The surface we are looking at is mostly helical, a mix of tyrosines, greasy side chains and polar groups, with a loop contributing as well. It belongs to a DUF1617 family protein from Weissella, and the binder covering it is a nanobody. Every structure and outcome here reflects a prediction model's reading of the interface, not an experiment.

Here is the target: MKLKNYQIYMIGNYLQSLTLPAQVSRAKSKLIAKMNDVLRDQHDDEQELLNQFNATKTDQGWDFGTVENKQAYEVELDKLKSEIVVISISEYPTLEQALKDYFKTYDGDIAPEYADVFDAFYDALEIEENEEN

And here is the starting nanobody, numbered sequentially along its chain: QLQLQESGPGLVKPSETLSLTCTVSGGSITNLIYDWSWIRQPPGKGLEWIGHIHVNVYIDYNPSLENRVTISVDTSKNQFSLKLSSVTAADTAVYYCARRGAFKLSEGSRRYRGQGTLVTVSS

Predicted complex (target, then binder):
């Protein structure tokens, strides 16, 4: 699955909100573990970026000393957050297929806060297969 | 409906360990879009961030406290906890647990804070 940083948070939250059949729930757990690893790496990159900009922690956020330094940091942070990351459970082919089969015909209600995230998740699971043909 | 409740001893002796627990109801502490914080306010002073945890992803501490502070979780009870070692009278404060967004798009939304609990460090 190819996803942007912010999509990982929302897809993970969406999947955690679902009641799933046992094998699909196991597939979700493997996927969440992969997401946790990616998010940890991204957090470490953010902390390094903050150090490079000499930011100091406050109770309201981070102090960059000047507005110009903060704006420069925000440009670099947006680049970092916009990077596409690859998340895969293909080492679990039976679980991966159970996940794909479940969502291929999914007809459950989708809360408005998850609508865009569901489309991104669905496309990442199914469109890659269809586009290869 | 999300609720956060601090619990623990209101009185701690100098040099001992302050120990607090935050019980979360109406939401899961393992939710990927949130991290969970400890904050304190000494009498007559501003708020001071102690640290936060994103469960299974990261823990960050205030550098001024990091040698004395530990944040931990119990996912089976949906709780996260604070331990602050070697306390002095300067650690007397109202202690709060809180939830905040863990990424840019949720950063400015839905900060929830508990009622707070006063912890007095006194002999």

The binder's CDR1 loop lies against target residues Y9, G12, N13 and Q16. CDR2 covers the target's N36, L39, R40 and H43, while CDR3 reaches its Y6, Y9 and M10. The framework meets the target loop at K57.

We begin in CDR1 with N31→L and L32→H. N31 hydrogen-bonds to target N13, while L32 rests on target G12 and makes a backbone hydrogen bond to Q16. The pair ranks about level with the start, so we keep neither. L31 leans on target Q16, and H32 spreads across more of the target, including Y9, M35 and L39, and bonds to N36. Those additions may merely offset the lost bond to N13.

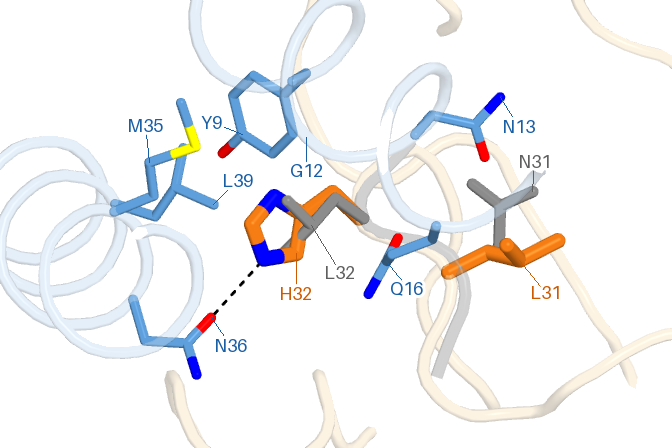
N31→L and L32→H, with old side chains gray, new ones orange, and target residues including N13, Q16 and N36 blue. These views use one predicted model apiece and draw its polar contacts as dashes; the text follows the consensus of the predictions, so the two can differ.

Next comes Y58→P in CDR2, where the tyrosine lies against target H43. Predicted affinity falls sharply, and the binder can no longer be placed reliably. Proline removes the aromatic ring and constrains the backbone, and either could be responsible.

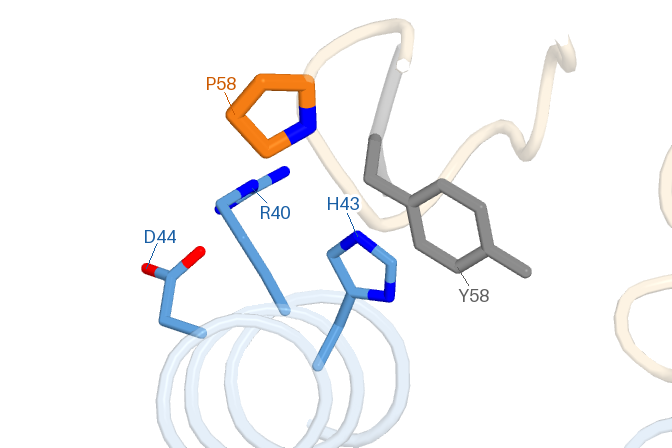
Y58→P laid onto the earlier pose, beside target R40, H43 and D44.

L32→D puts an acid where leucine sits over target G12. This design ranks far lower, with no dependable pose. Burying a charge near the target's G12 and L39 is probably costly.

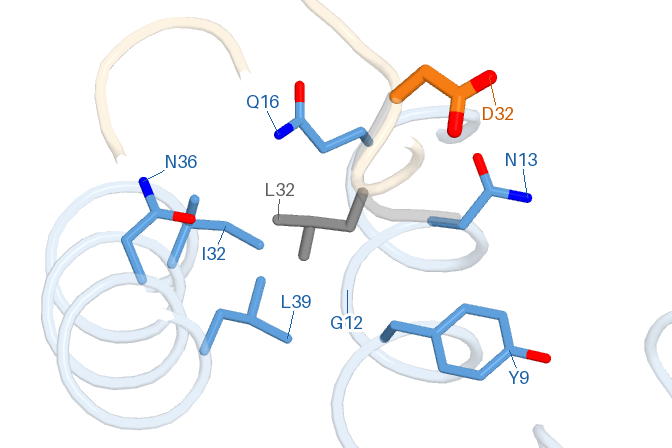
L32→D among target residues including G12, Q16 and L39.

Now we pair Y58→R, at the contact with target H43, with A102→R in CDR3, where alanine only grazes target Y9. The result is a large predicted loss. The model settles on no clear arrangement, so we cannot separate the missing ring from the added bulk and positive charge.

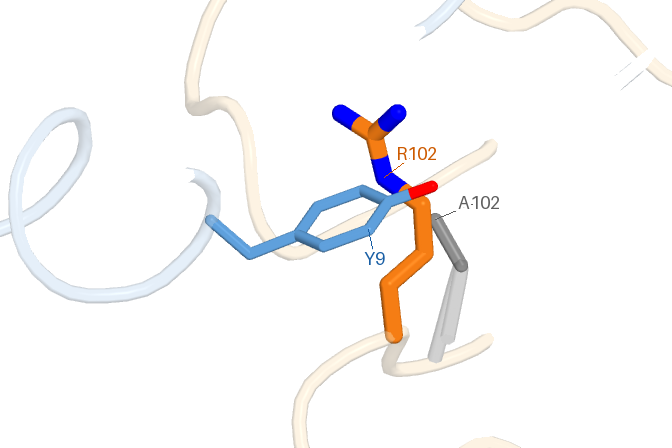
A102→R laid onto the earlier pose, beside target Y9.

Still working from the start, we make T30→Y and V57→T. T30 has a backbone hydrogen bond to target Q16; V57 nestles among target N36, L39 and R40, with a backbone bond to R40. The modelled interaction gets weaker. The binder shifts, and although Y30 touches and bonds to Q16, T57 keeps only the N36 packing and the backbone bond. A hydroxyl may suit that niche poorly, though either change could contribute.

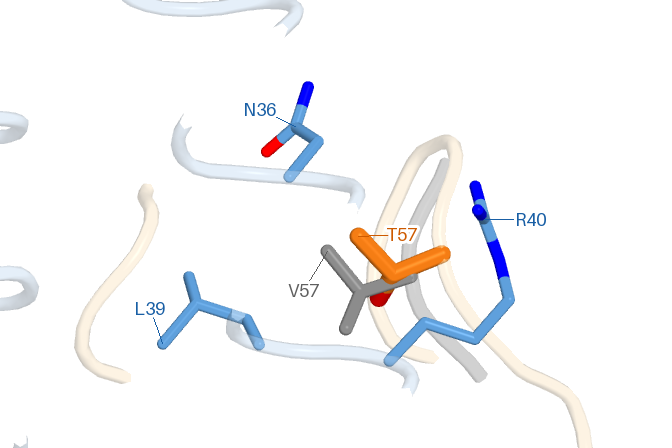
V57→T with target N36, L39 and R40.

H54→Y alters a CDR2 histidine that just brushes target Y9. By the score, it is far inferior. No trustworthy pose emerges; perhaps there is no room for a larger ring.

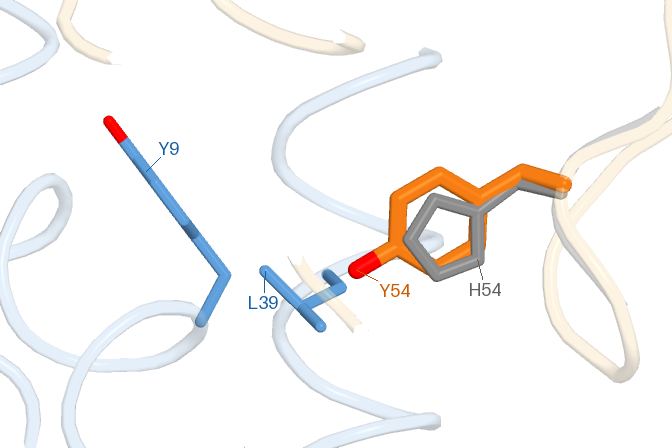
H54→Y with target Y9 and L39.

The next round combines Y58→H, against target H43, with L105→Y, where the CDR3 leucine touches target Y6. Predicted affinity drops steeply, and the binder's placement becomes uncertain. A ring alone may not be enough at 58, but the bulkier residue at 105 clouds that reading.

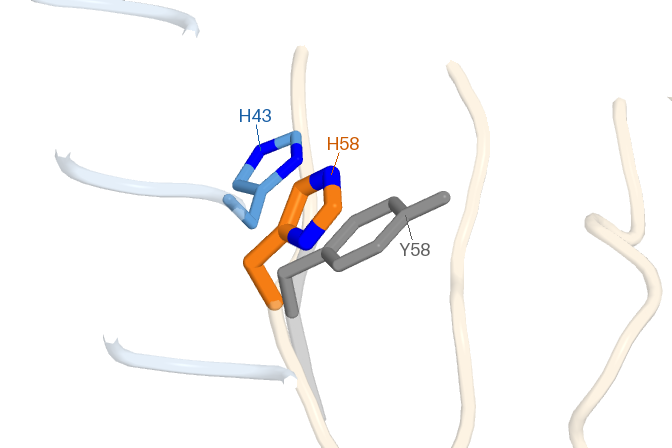
Y58→H laid onto the earlier pose, beside target H43.

Consider T30→S with F103→T. T30 supplies its backbone bond to target Q16, and F103 in CDR3 covers target Y6, Y9 and M10. This design ranks higher, and both changes carry forward. S30 keeps the bond, while T103 touches only Y9. Meanwhile, binder L32 gains packing against target Q16, and binder L105 against target M10. Smaller side chains may let their neighbors settle closer, though neither change can take the credit alone.

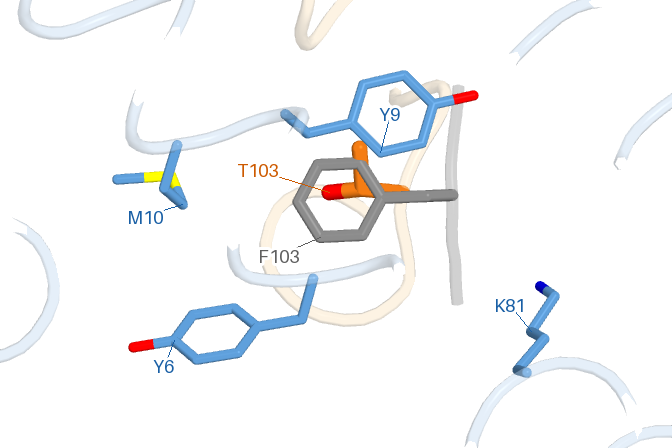
F103→T with target Y6, Y9, M10 and K81.

On that background we try H54→F and N56→G in CDR2. H54 skims target Y9, and N56 makes a backbone hydrogen bond to target R40. The variant ranks far below the best design so far and has no reliable pose. Crowding at 54 would fit the earlier tyrosine result, and glycine may also loosen the loop.

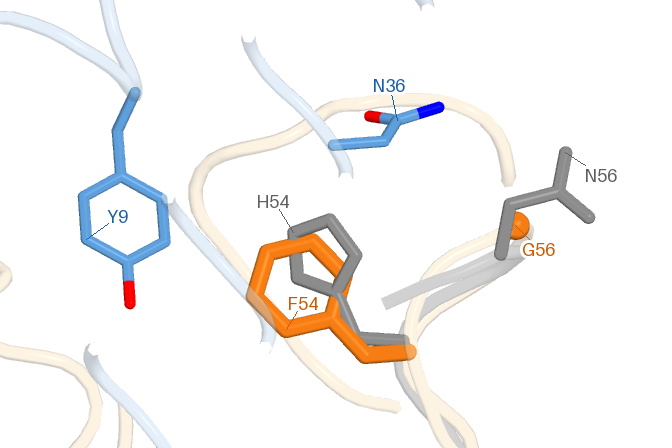
H54→F and N56→G with target Y9 and N36.

S106→A and G108→R alter CDR3 residues that have no lasting contact with the target. Predicted affinity holds about steady, and the pair is set aside. The new side chains do not engage the target either, which probably explains the indifference. Nearby, binder A102 picks up target Y9 as binder L105 lets go of target M10.

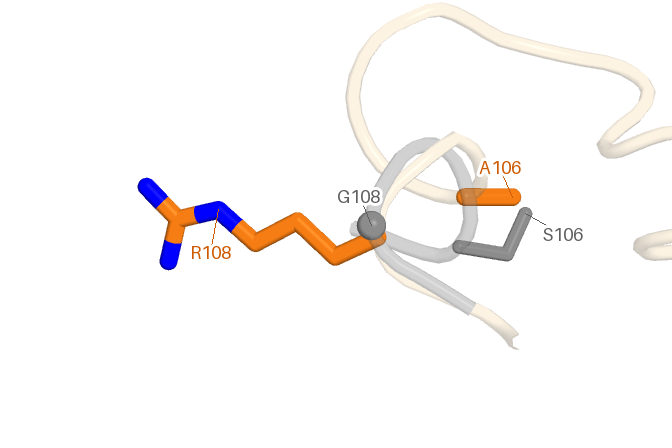
S106→A and G108→R, with no target residue close enough to draw.

Then come N56→A, at the backbone bond to target R40, and L105→F, where leucine spans target Y6 and M10. Here we get a predicted loss. A56 lacks the bond, and F105 holds only Y6. CDR1 also trades its backbone bonds to target Q16 for one to N13, suggesting that the disturbance travels across the interface.

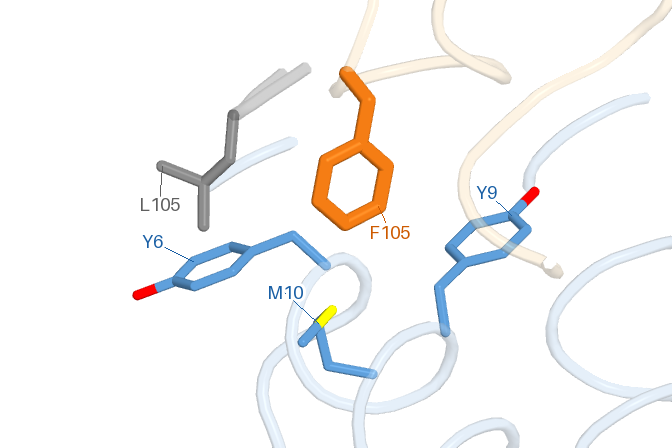
L105→F with target Y6, Y9 and M10, the old binder laid onto the new pose.

N56→I and Y58→T replace the residues that meet target R40 and H43, respectively. The modelled interaction becomes much weaker, leaving no convincing pose to inspect. Two beta-branched residues may strain CDR2, and once again the tyrosine is missing.

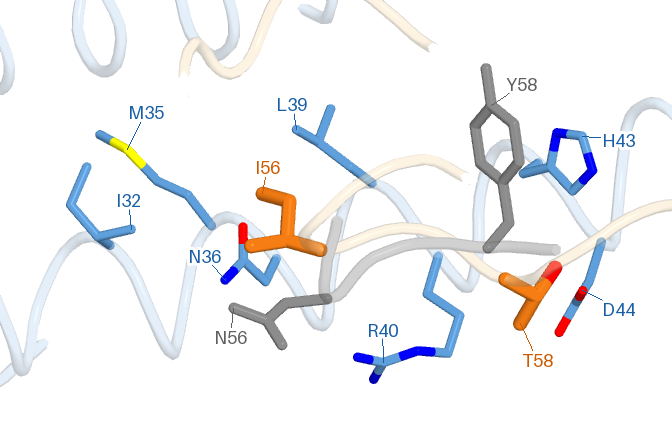
N56→I and Y58→T laid onto the earlier pose, near target residues including N36, R40 and H43.

Now V57→T appears alone, at the valine tucked among target N36, L39 and R40. It ranks far lower. T57 retains only N36, the binder shifts, and CDR1 loses contacts with target Q16 and N13. Threonine is nearly valine's shape, with a hydroxyl for one methyl, so polarity is the likely problem.

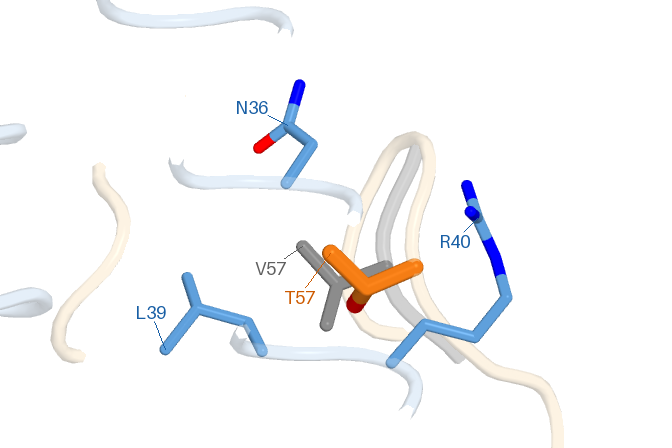
V57→T beside target N36, L39 and R40.

L32→I moves a branch in the side chain that lies on target G12 and Q16. Predicted affinity rises sharply, making this the best design so far. The isoleucine keeps those contacts and the backbone bond to Q16, and adds target N13 and L39. Branching nearer the backbone seems to fill this space more snugly while staying nonpolar.

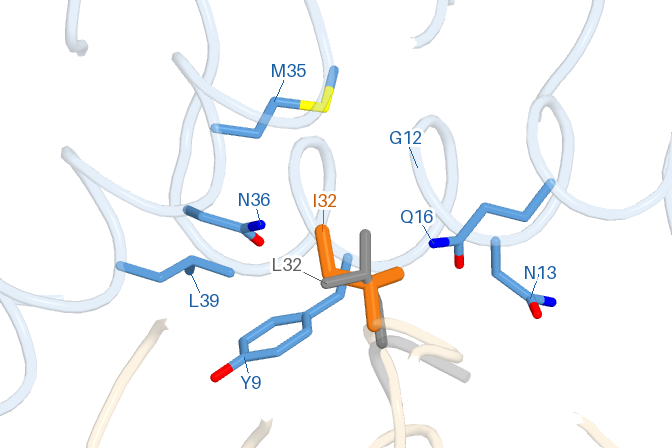
L32→I among target residues including G12, N13, Q16 and L39.

From there we make I32→F and N56→G, replacing the isoleucine over target G12, N13, Q16 and L39, and the asparagine bonded to target R40. The design is inferior by the score. Both backbone bonds survive, and F32 also reaches the target's I8, Y9 and I32, so the contacts do not explain the decline. An oversized ring or a more flexible CDR2 might.

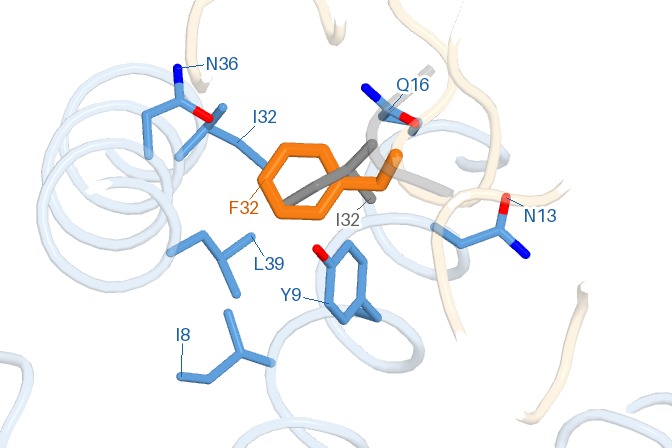
Binder I32→F among target residues including I8, Y9, Q16 and L39.

I32→T puts a smaller, polar side chain where the binder's isoleucine bridges target G12, N13, Q16 and L39. The predicted loss is large. T32 hydrogen-bonds to the target backbone at Y9 and N13 but packs only against G12; the pose moves, and binder L105 leaves target Y6. Branching evidently needs hydrophobic bulk to go with it.

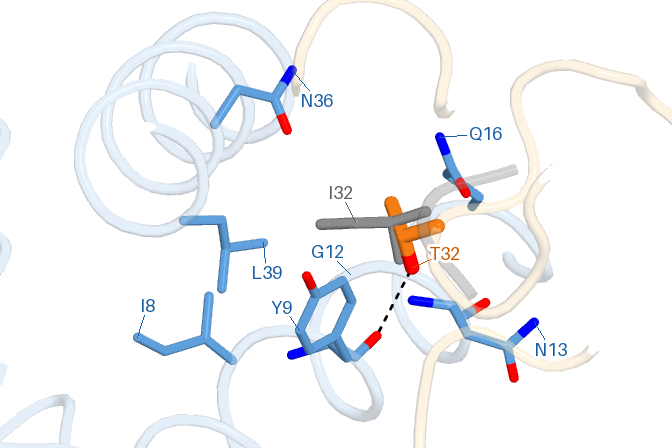
Binder I32→T among target residues including Y9, G12 and N13.

The best design overall carries T30→S, L32→I and F103→T. It ranks far higher than the start, and its interface is predicted with confidence.

Its sequence is: QLQLQESGPGLVKPSETLSLTCTVSGGSISNIIYDWSWIRQPPGKGLEWIGHIHVNVYIDYNPSLENRVTISVDTSKNQFSLKLSSVTAADTAVYYCARRGATKLSEGSRRYRGQGTLVTVSS

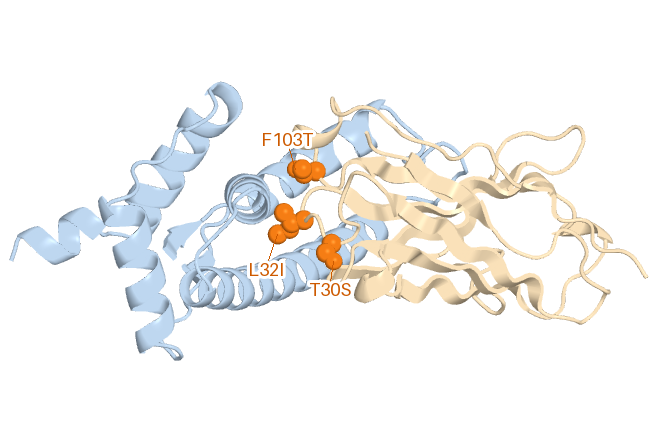
The whole final complex, target pale blue and binder pale orange, with side chains that differ from the start as orange spheres.

So what does this target want? The predictions favor two compact, nonpolar anchors on the binder: isoleucine at 32, over target G12, N13, Q16 and L39, and valine at 57, among target N36, L39 and R40. They favor keeping binder Y58 against target H43, along with H54 and probably N56, and preserving the backbone bonds to target Q16 and R40. Along the target's Y6, Y9 and M10, they lean toward modest side chains, leucine at 105 and threonine at 103, the latter supported only together with serine at 30.

They argue against aspartate or threonine at 32, threonine at 57, proline at 58 and larger rings at 54. On this surface, a snug hydrophobic fit appears to matter more than simply touching more of the target.